Researcher: The target is the putative HNH nuclease YajD from Clostridium, and the binder is a nanobody. The two starting sequences come first.
Target, YajD: MIYKQCNKCGKRVEADKQCECIIKAKKNYYKDYKKNRNDNKEQSFYSSKDWITIRDTIKTKDNSVCIGCLMNNSISNVDYVHHIETIKDNWNKRLDKDNLICLCSSCHRKVHDMYNKSSIDKRLMQEELFGLIEKFKKEYL
Starting nanobody: QVQLQESGGGLVQAGGSLRLSCAASGNSFSNRGVGWYRQAPGKEREFVAAIFRDGETDYADSVKGRFTISRDNAKNTVYLQMNSLKPEDTAVYYCASNPLYYWGQGTQVTVSS

Folding the sequences together gives this model.
Amino acid sequence: MIYKQCNKCGKRVEADKQCECIIKAKKNYYKDYKKNRNDNKEQSFYSSKDWITIRDTIKTKDNSVCIGCLMNNSISNVDYVHHIETIKDNWNKRLDKDNLICLCSSCHRKVHDMYNKSSIDKRLMQEELFGLIEKFKKEYL
Amino acid sequence: QVQLQESGGGLVQAGGSLRLSCAASGNSFSNRGVGWYRQAPGKEREFVAAIFRDGETDYADSVKGRFTISRDNAKNTVYLQMNSLKPEDTAVYYCASNPLYYWGQGTQVTVSS
């Protein structure tokens, strides 16, 4: 049996085979490539003029306050303009003003906790947020 | 702010039935779903049933076929009909339409063997 030394890790392997470290590195590279492509699409959207324009328009229209807190009789500054259906859920609604809600960090964290609990909890949270937007429009616009 | 009031809990023998109500002031149920959750002592709160604004319903596997969620929009009330109750259904039951701020006190359901 003829052996060779792996030029990456130095381990002795059969000459007609690939080292385990090379196989693992290829698997990890492909996994990272797929992740980076999805991250780049999201980063491109959040850097886009269209997003920045509608985000700032929504903040100004809502007087820079968290809609969750406002509808619960308290005042907090907005920290995020949240996509109720996320851009991964529905790309076509990424610029839809009726899919966007101003939230403070505390409300935003609670929303994401519900989104991460289950698909049913996520859908219930989404329907609550749409209801808050409709109530806000009725009372303030 | 919408206030939610759960009612209809109590003590019942295994195999019995109870009907829970979740009443709200205002129009909180008109454009949103409502969920029922329960929490047994020492356990995390778990999902039981949901009714969405389009009328679609969903249930936890442990209650399918025994529990029925329904809504009366004219009364701003959601109901949970619980049939064929088991001791493992013993819990405090909560309805939720504003999970951002407040889970009410709930209503106790106790099922004896």
């Amino acid at each position: 049996m003829i052996y060779k030394q792996c030029n990456k890790c130095g381990k002795r392997v059969e000459a007609d085979k690939q080292c385990e470290c090379i196989i693992k590195a290829k698997k990890n590279y492909y996994k990272d490539y797929k992740k980076n492509r999805n991250d780049n699409k999201e980063q491109s959207f959040y850097s886009s003029k269209d997003w920045i324009t509608i985000r700032d328009t929504i903040k100004t229209k809502d007087n820079s306050v968290c809609i969750g807190c406002l509808m619960n009789n308290s005042i907090s500054n907005v920290d995020y303009v949240h996509h109720i259906e996320t851009i991964k859920d529905n790309w076509n609604k990424r610029l839809d003003k009726d899919n966007l809600i101003c939230l403070c960090s505390s409300c935003h964290r609670k929303v994401h906790d519900m989104y991460n609990k289950s698909s049913i909890d996520k859908r219930l949270m989404q329907e609550e947020l749409f209801g808050l937007i409709e109530k806000f429009k009725k009372e303030y616009l | 702010q919408v206030q939610l009031q759960e009612s209809g809990g109590g003590l019942v023998q295994a195999g019995g039935s109870l009907r829970l109500s979740c009443a709200a002031s205002g129009n909180s149920f008109s454009n949103r779903g409502v969920g029922w959750y329960r929490q047994a002592p020492g356990k995390e709160r778990e999902f039981v049933a949901a009714i969405f604004r389009d009328g679609e319903t969903d249930y936890a596997d442990s209650v399918k076929g025994r529990f029925t969620i329904s809504r009366d929009n004219a009364k701003n009330t959601v109901y949970l009909q619980m049939n064929s109750l088991k001791p493992e259904d013993t819990a405090v039951y909560y309805c939720a339409s504003n999970p951002l701020y407040y889970w009410g006190q709930g209503t106790q359901v106790t099922v004896s063997s």
How does the starting design sit?

Modeller: It lies on a mostly helical face of the target. All structures here are predicted, and every verdict on binding is inferred from them; nothing has been measured. Numbering simply runs along each chain.

In the binder's CDR2, F52 packs against the target's R123, L124 and E127, while D54 and E56 form salt bridges with the target's R123. In CDR1, R32 pairs with the target's E128. In CDR3, P99 rests on the target's M114, M125 and E128, L100 on its M125, and Y101 on its G68, N72 and C107. So the site mixes greasy patches with charged residues of both signs.

Researcher: The first round combines G35F in CDR1 with L100E in CDR3. What happens?

Modeller: The pair ranks far worse than the start, which remains the running best. No trustworthy placement is predicted, so there are no new contacts to read. Before the change, G35 only grazes the target's L124, and L100 sits on M125 with its backbone bonded to K110. A likely problem is the acid at 100, which puts charge where a greasy side chain met a methionine, but F35 could be equally to blame.

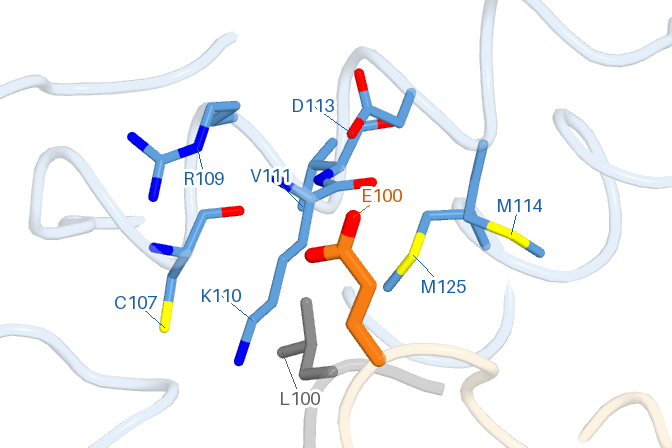
L100E, with the variant laid onto the earlier design's pose, near the target's K110, M114 and M125 (old side chain gray, new one orange, target residues blue). Throughout, dashed lines are the polar contacts of just the one model drawn; some don't hold up in repeat predictions, and the text doesn't count them.

Researcher: Two neighbours in CDR3 change next, N98G and P99S. Does trimming them help?

Modeller: It comes out ahead in the prediction, and both mutations are carried forward. N98 packed on the target's E128, and G98 only brushes L124 and E128. S99 keeps M114 but gives up M125 and E128. Meanwhile L100 gains a contact with C107. Several contacts are lost overall, so the contacts don't really explain the gain; perhaps smaller residues let the loop settle better.

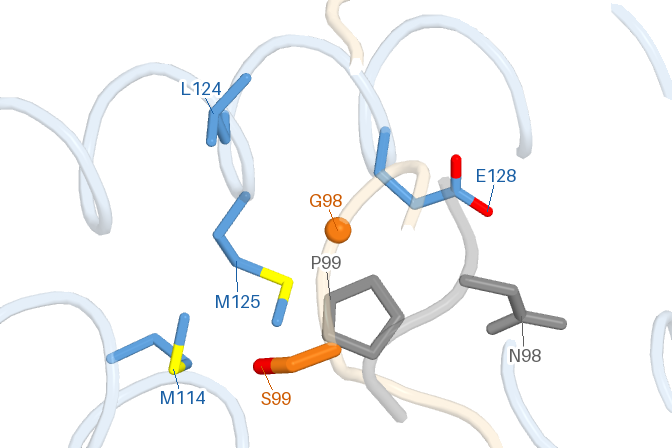
N98G and P99S beside the target's M114, L124, M125 and E128.

Researcher: Now R32N in CDR1 with G98W in CDR3, a charge removed and a large ring added.

Modeller: This one ranks about level with the running best, which stays as it was. W98 packs on the target's L132, but S99 loses M114. In the running best R32 has only light contact with E127 and E128, and N32 has much the same. The likeliest reading is a trade, with one greasy contact gained and another given up.

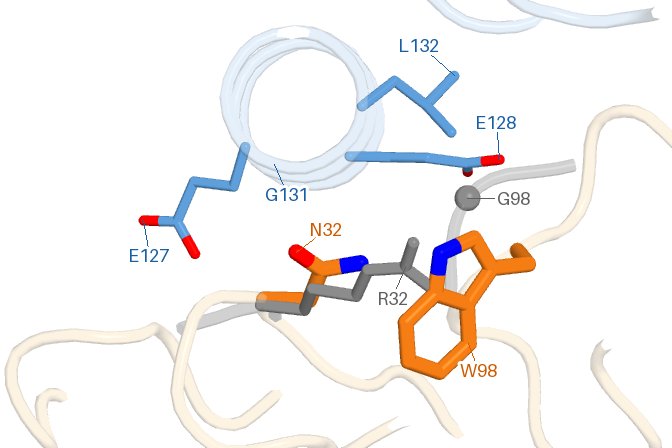
G98W and R32N near the target's E127, E128, G131 and L132, with the old binder laid onto the new pose.

Researcher: What about D54T in CDR2 together with G98Y?

Modeller: It comes out behind in the prediction, so neither mutation is kept. Y98 looks busy: it packs on the target's M114, L124 and M125 and hydrogen-bonds to D121. But T54 merely grazes R123, where D54 had a salt bridge. Threonine carries no charge, and that loss may outweigh the new tyrosine contacts, though the round can't separate the two.

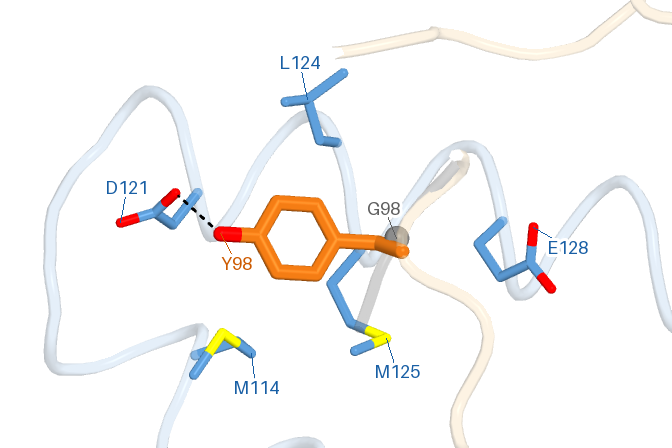
G98Y near the target's M114, D121, L124, M125 and E128.

Researcher: A50V in CDR2 and S99P, which restores the original proline. Better or worse?

Modeller: Neither, to any real degree: the pair ranks about the same, and the running best stands. V50 packs on the target's I120 where A50 packed on L124, one greasy neighbour for another. P99 loses M114 and only skims E128. These small swaps plausibly cancel.

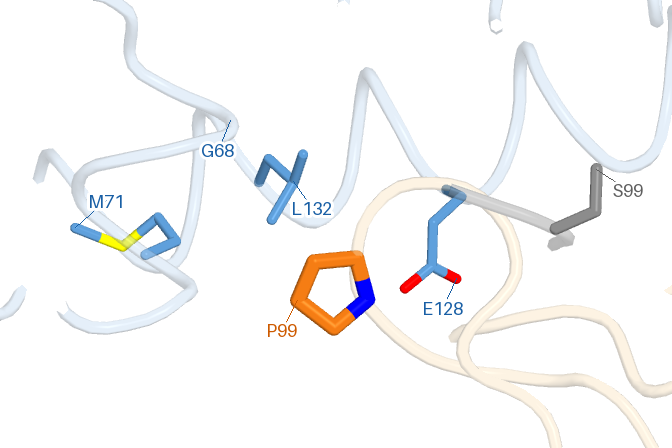
S99P near the target's G68, M71, E128 and L132, with the old binder laid onto the new pose.

Researcher: Four at once: E56R in CDR2, and G98M, S99D and Y101W in CDR3.

Modeller: The set ranks far worse, and the running best is unchanged. The predicted complex is too uncertain to read. E56 had a salt bridge with the target's R123, so an arginine there sets positive against positive, a plausible cause. Y101 packed on N72 and S99 on M114, but nothing here isolates W101, M98 or D99.

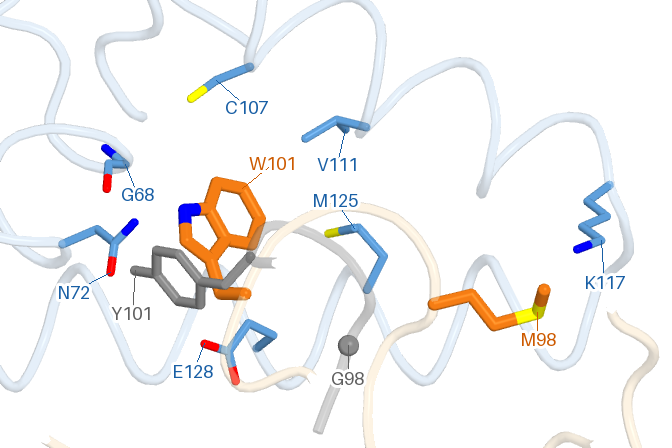
Y101W and G98M near the target's N72, C107, M125 and E128, with the variant laid onto the earlier design's pose.

Researcher: Then N27Y and G35Y in CDR1, D58F in CDR2 and S97Q in CDR3?

Modeller: They come out far behind in the prediction, and none is carried forward. Again the model can't place the binder reliably. Three of the old residues touch the target only lightly: N27 at K135, G35 at L124 and S97 at E128. D58 packs on I120. Bulk replacing glycine at 35 is one suspect among four.

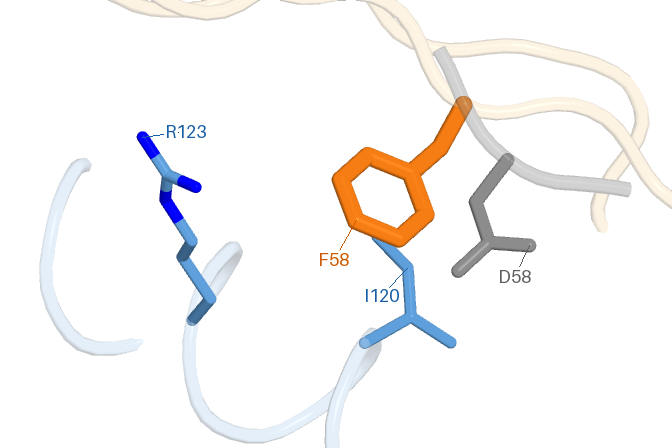
D58F near the target's I120 and R123.

Researcher: A smaller set, N27M with A50F. Does the greasy CDR2 position accept a ring?

Modeller: Not in this pairing, which ranks far worse; the running best keeps A50. No dependable pose emerges. A50 packs on the target's L124, and phenylalanine is much larger, so crowding is a reasonable guess. N27 only grazed K135, which makes M27 a less obvious culprit, but not an excluded one.

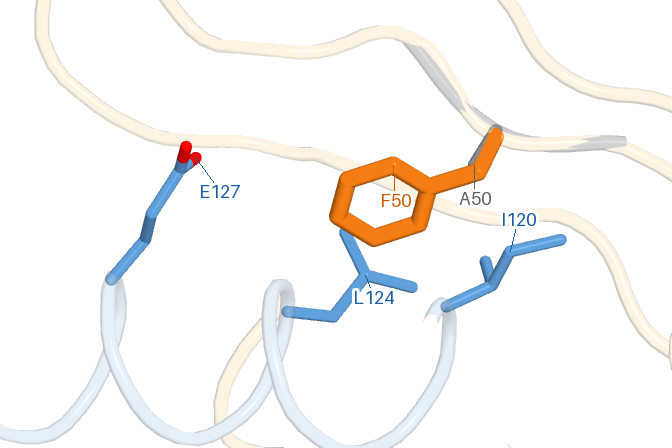
A50F near the target's I120, L124 and E127, with the variant laid onto the earlier design's pose.

Researcher: What do A50V, I51Y and F52D in CDR2 do alongside L100Y in CDR3?

Modeller: The combination falls far behind in the prediction, and the running best holds. The interface can't be resolved with any confidence. F52 was packing on the target's I120, R123, L124 and E127, and L100 on C107, K110 and M125. Swapping F52 for a small acid gives up a broad greasy surface, probably a real cost, though the other three changes cloud the picture.

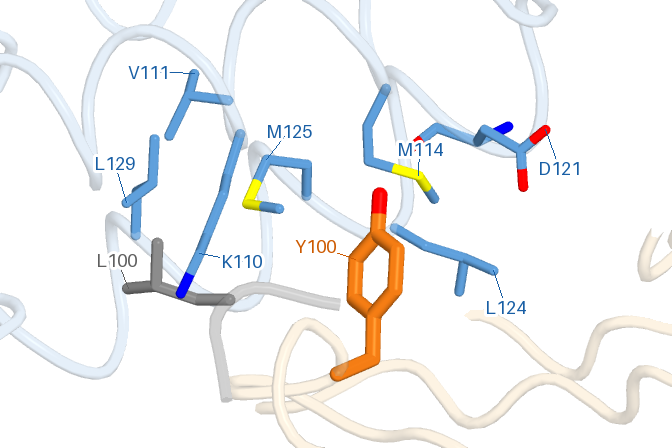
L100Y near the target's K110, M114 and M125, with the variant laid onto the earlier design's pose.

Researcher: Now F52R, R53L and D54W in CDR2, again with L100Y.

Modeller: It ranks far worse, and nothing is kept. The predicted placement is unreliable here too. D54 had a salt bridge with the target's R123, and R53 packed on E127. The new set removes the acid facing R123 and adds a positive charge at 52, close to that same arginine. Repulsion is a fair inference, not an isolated result.

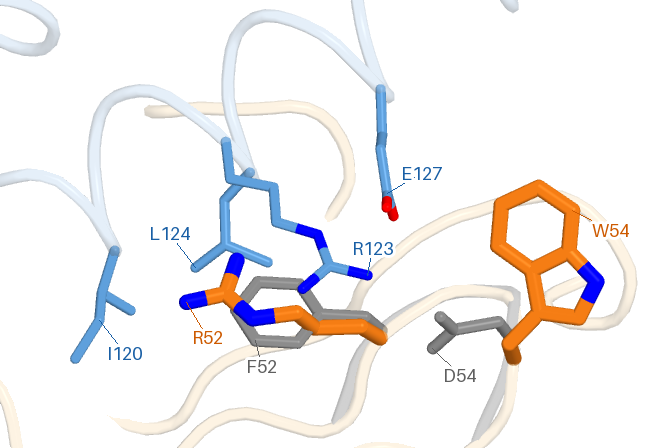
D54W and F52R near the target's I120, R123, L124 and E127, with the variant laid onto the earlier design's pose.

Researcher: N31T in CDR1, F52Y and E56D in CDR2, and Y101W in CDR3. W101 is back in different company.

Modeller: This set comes out far ahead in the prediction and becomes the new running best, with all four carried forward. W101 packs on the target's G68, N72, C107, M125, E128, L129 and L132, where Y101 had only N72. Y52 keeps R123, L124 and E127, D56 keeps the salt bridge with R123, and T31 adds light touches. R32 also packs on E128 again. The large aromatic surface of W101 is the most visible change, but the credit belongs to the set.

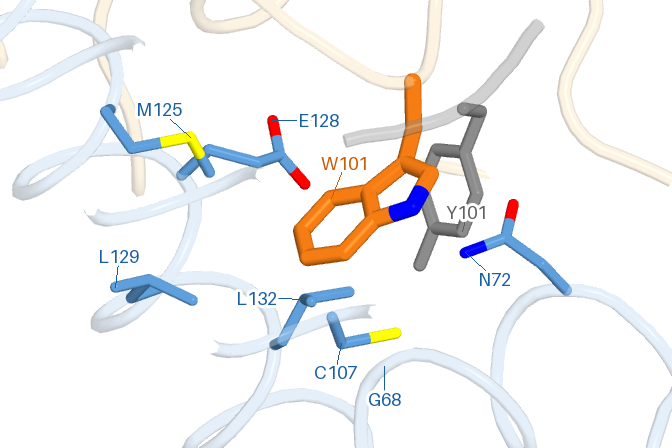
Y101W near the target's N72, C107, M125, E128, L129 and L132.

Researcher: From there, T31A and G35V in CDR1, D56A in CDR2 and Y102I in CDR3?

Modeller: They rank far worse, so the running best stays put. No credible pose comes back. D56 has a salt bridge with the target's R123, and alanine can't replace that charge. Y102 packs on N72, E128 and L132 and hydrogen-bonds to N72; isoleucine is greasy but has no polar group for such a bond. Either loss could matter.

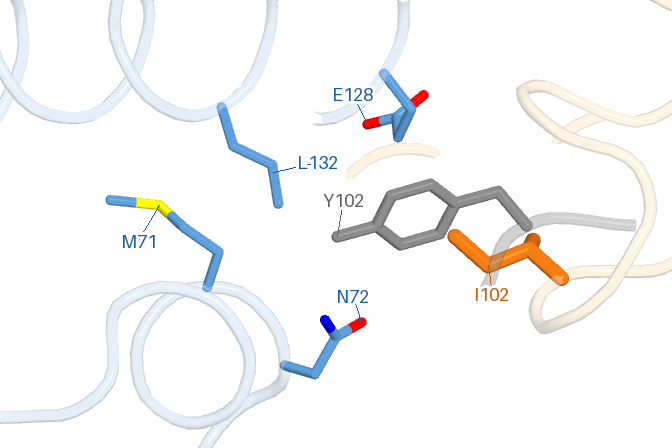
Y102I near the target's M71, N72, E128 and L132, with the variant laid onto the earlier design's pose.

Researcher: R32K and G35D in CDR1, with S97Y and Y102R in CDR3. Lysine at least keeps the charge.

Modeller: Even so, the set comes out far behind in the prediction, and the running best is untouched. The binder's position is left unsettled. R32 has a salt bridge with the target's E128 and a side-chain bond to the backbone of G131, while S97 hydrogen-bonds to E128. Y102R trades an aromatic ring for a charge, a likely cost, but four changes share the blame.

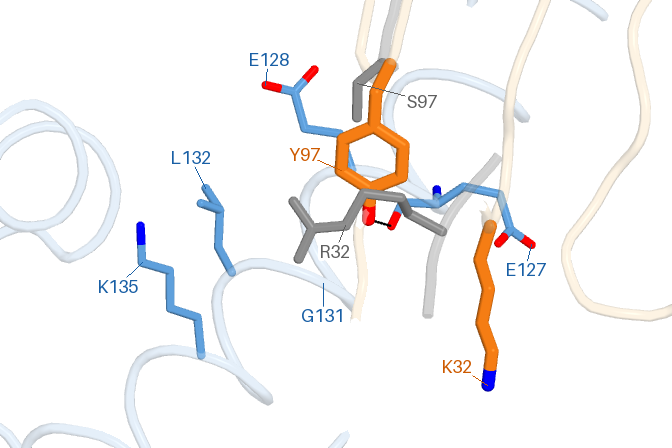
R32K and S97Y near the target's E127, E128, G131, L132 and K135.

Researcher: Just two now, R32L and L100M.

Modeller: The pair ranks far worse and is dropped, but this time there is a pose to read. L32 only skims the target's E127 and E128, without the salt bridge to E128 or the bond to G131. M100 keeps M125 but loses K110. Leucine's lack of charge opposite an acid is the likelier weakness.

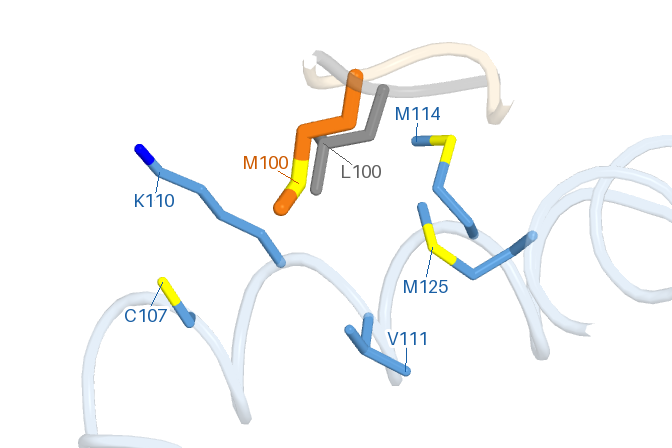
L100M near the target's C107, K110, M114 and M125.

Researcher: N27E in CDR1, Y52E in CDR2, and G98M with Y102T in CDR3?

Modeller: Far behind in the prediction; the running best carries on without them. The modelled complex is again too uncertain to interpret. Y52 packs on the target's R123, L124 and E127, and Y102 on N72, E128 and L132. Losing two aromatic rings at once probably hurts, though E27 and M98 can't be cleared.

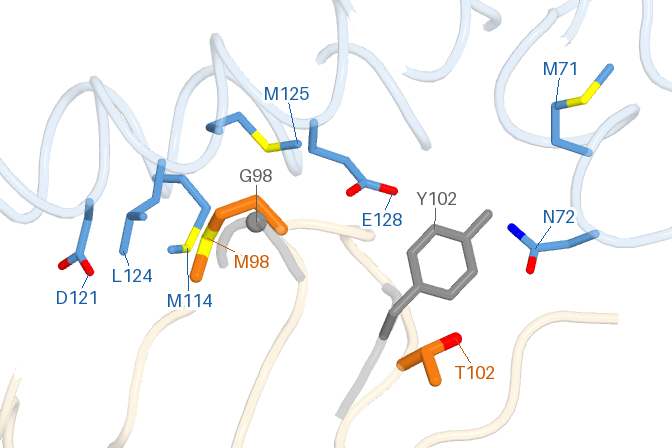
G98M and Y102T near the target's N72, M114, L124, M125 and E128.

Researcher: A50L with Y102H. Both look milder.

Modeller: They still rank far worse, and the running best is kept. No reliable placement is found. A50 packs on the target's L124, so a larger leucine may crowd that spot. Histidine is a ring too, but smaller and more polar than the tyrosine it replaces. The round can't say which matters more.

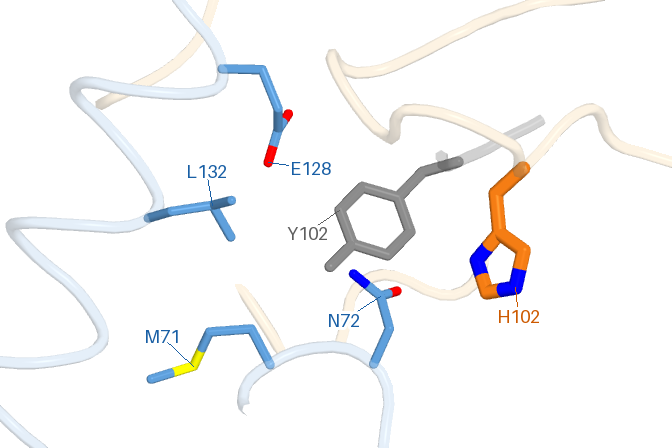
Y102H near the target's M71, N72, E128 and L132, with the variant laid onto the earlier design's pose.

Researcher: And G35V with R53S?

Modeller: This comes out far behind in the prediction, and neither is adopted. V35 does pack on the target's L124, yet that doesn't rescue the pair. S53 keeps hydrogen bonds to E127, but the salt bridge R53 made there is gone, as is its packing on F130. Serine is short and uncharged, which fits the drop.

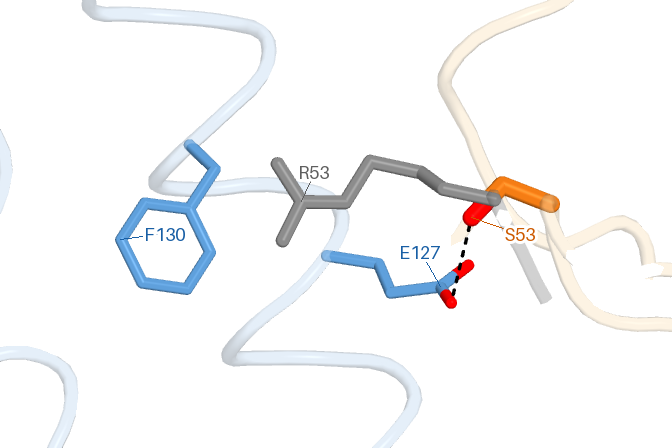
R53S near the target's E127 and F130.

Researcher: So which design is best overall?

Modeller: The one that carries N31T, F52Y, E56D, N98G, P99S and Y101W. It ranks far better than the start, with a confidently predicted interface.
Final nanobody: QVQLQESGGGLVQAGGSLRLSCAASGNSFSTRGVGWYRQAPGKEREFVAAIYRDGDTDYADSVKGRFTISRDNAKNTVYLQMNSLKPEDTAVYYCASGSLWYWGQGTQVTVSS

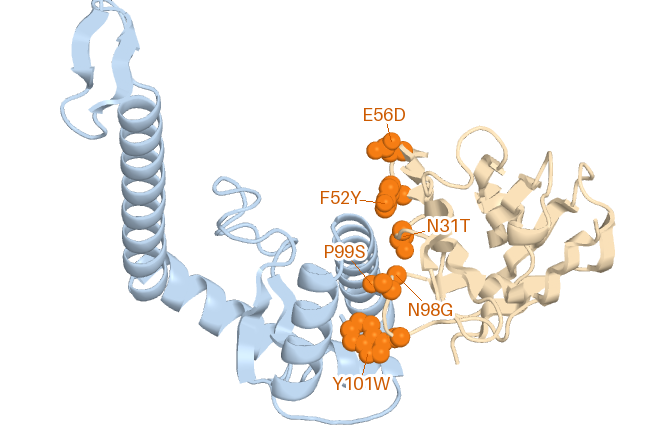
The whole final complex, target pale blue and binder pale orange, with the side chains that differ from the start as orange spheres.

Researcher: What does this target want from a binder?

Modeller: The predictions favor acids at 54 and 56 facing the target's R123; every round that removed either charge fell behind. They favor arginine at 32 and 53 for E128 and E127, although R32N was level in an earlier design where R32 had little contact.

Position 52 suits a large aromatic, Phe or Tyr, and charged replacements appear only in losing rounds. In CDR3, keep L100 on M125, Y102 on N72 and L132, and a broad ring at 101. Tryptophan there is promising but unproven alone, since it also sat in a losing set.

Keep 35 as glycine and 50 small; valine at 50 was level once, while larger residues only lost. At 98, glycine is the safest choice: Trp was level, and Tyr and Met came in losing rounds. Serine or proline can serve at 99. Nearly all of this comes from combined mutations, so treat each rule as a lead to test singly.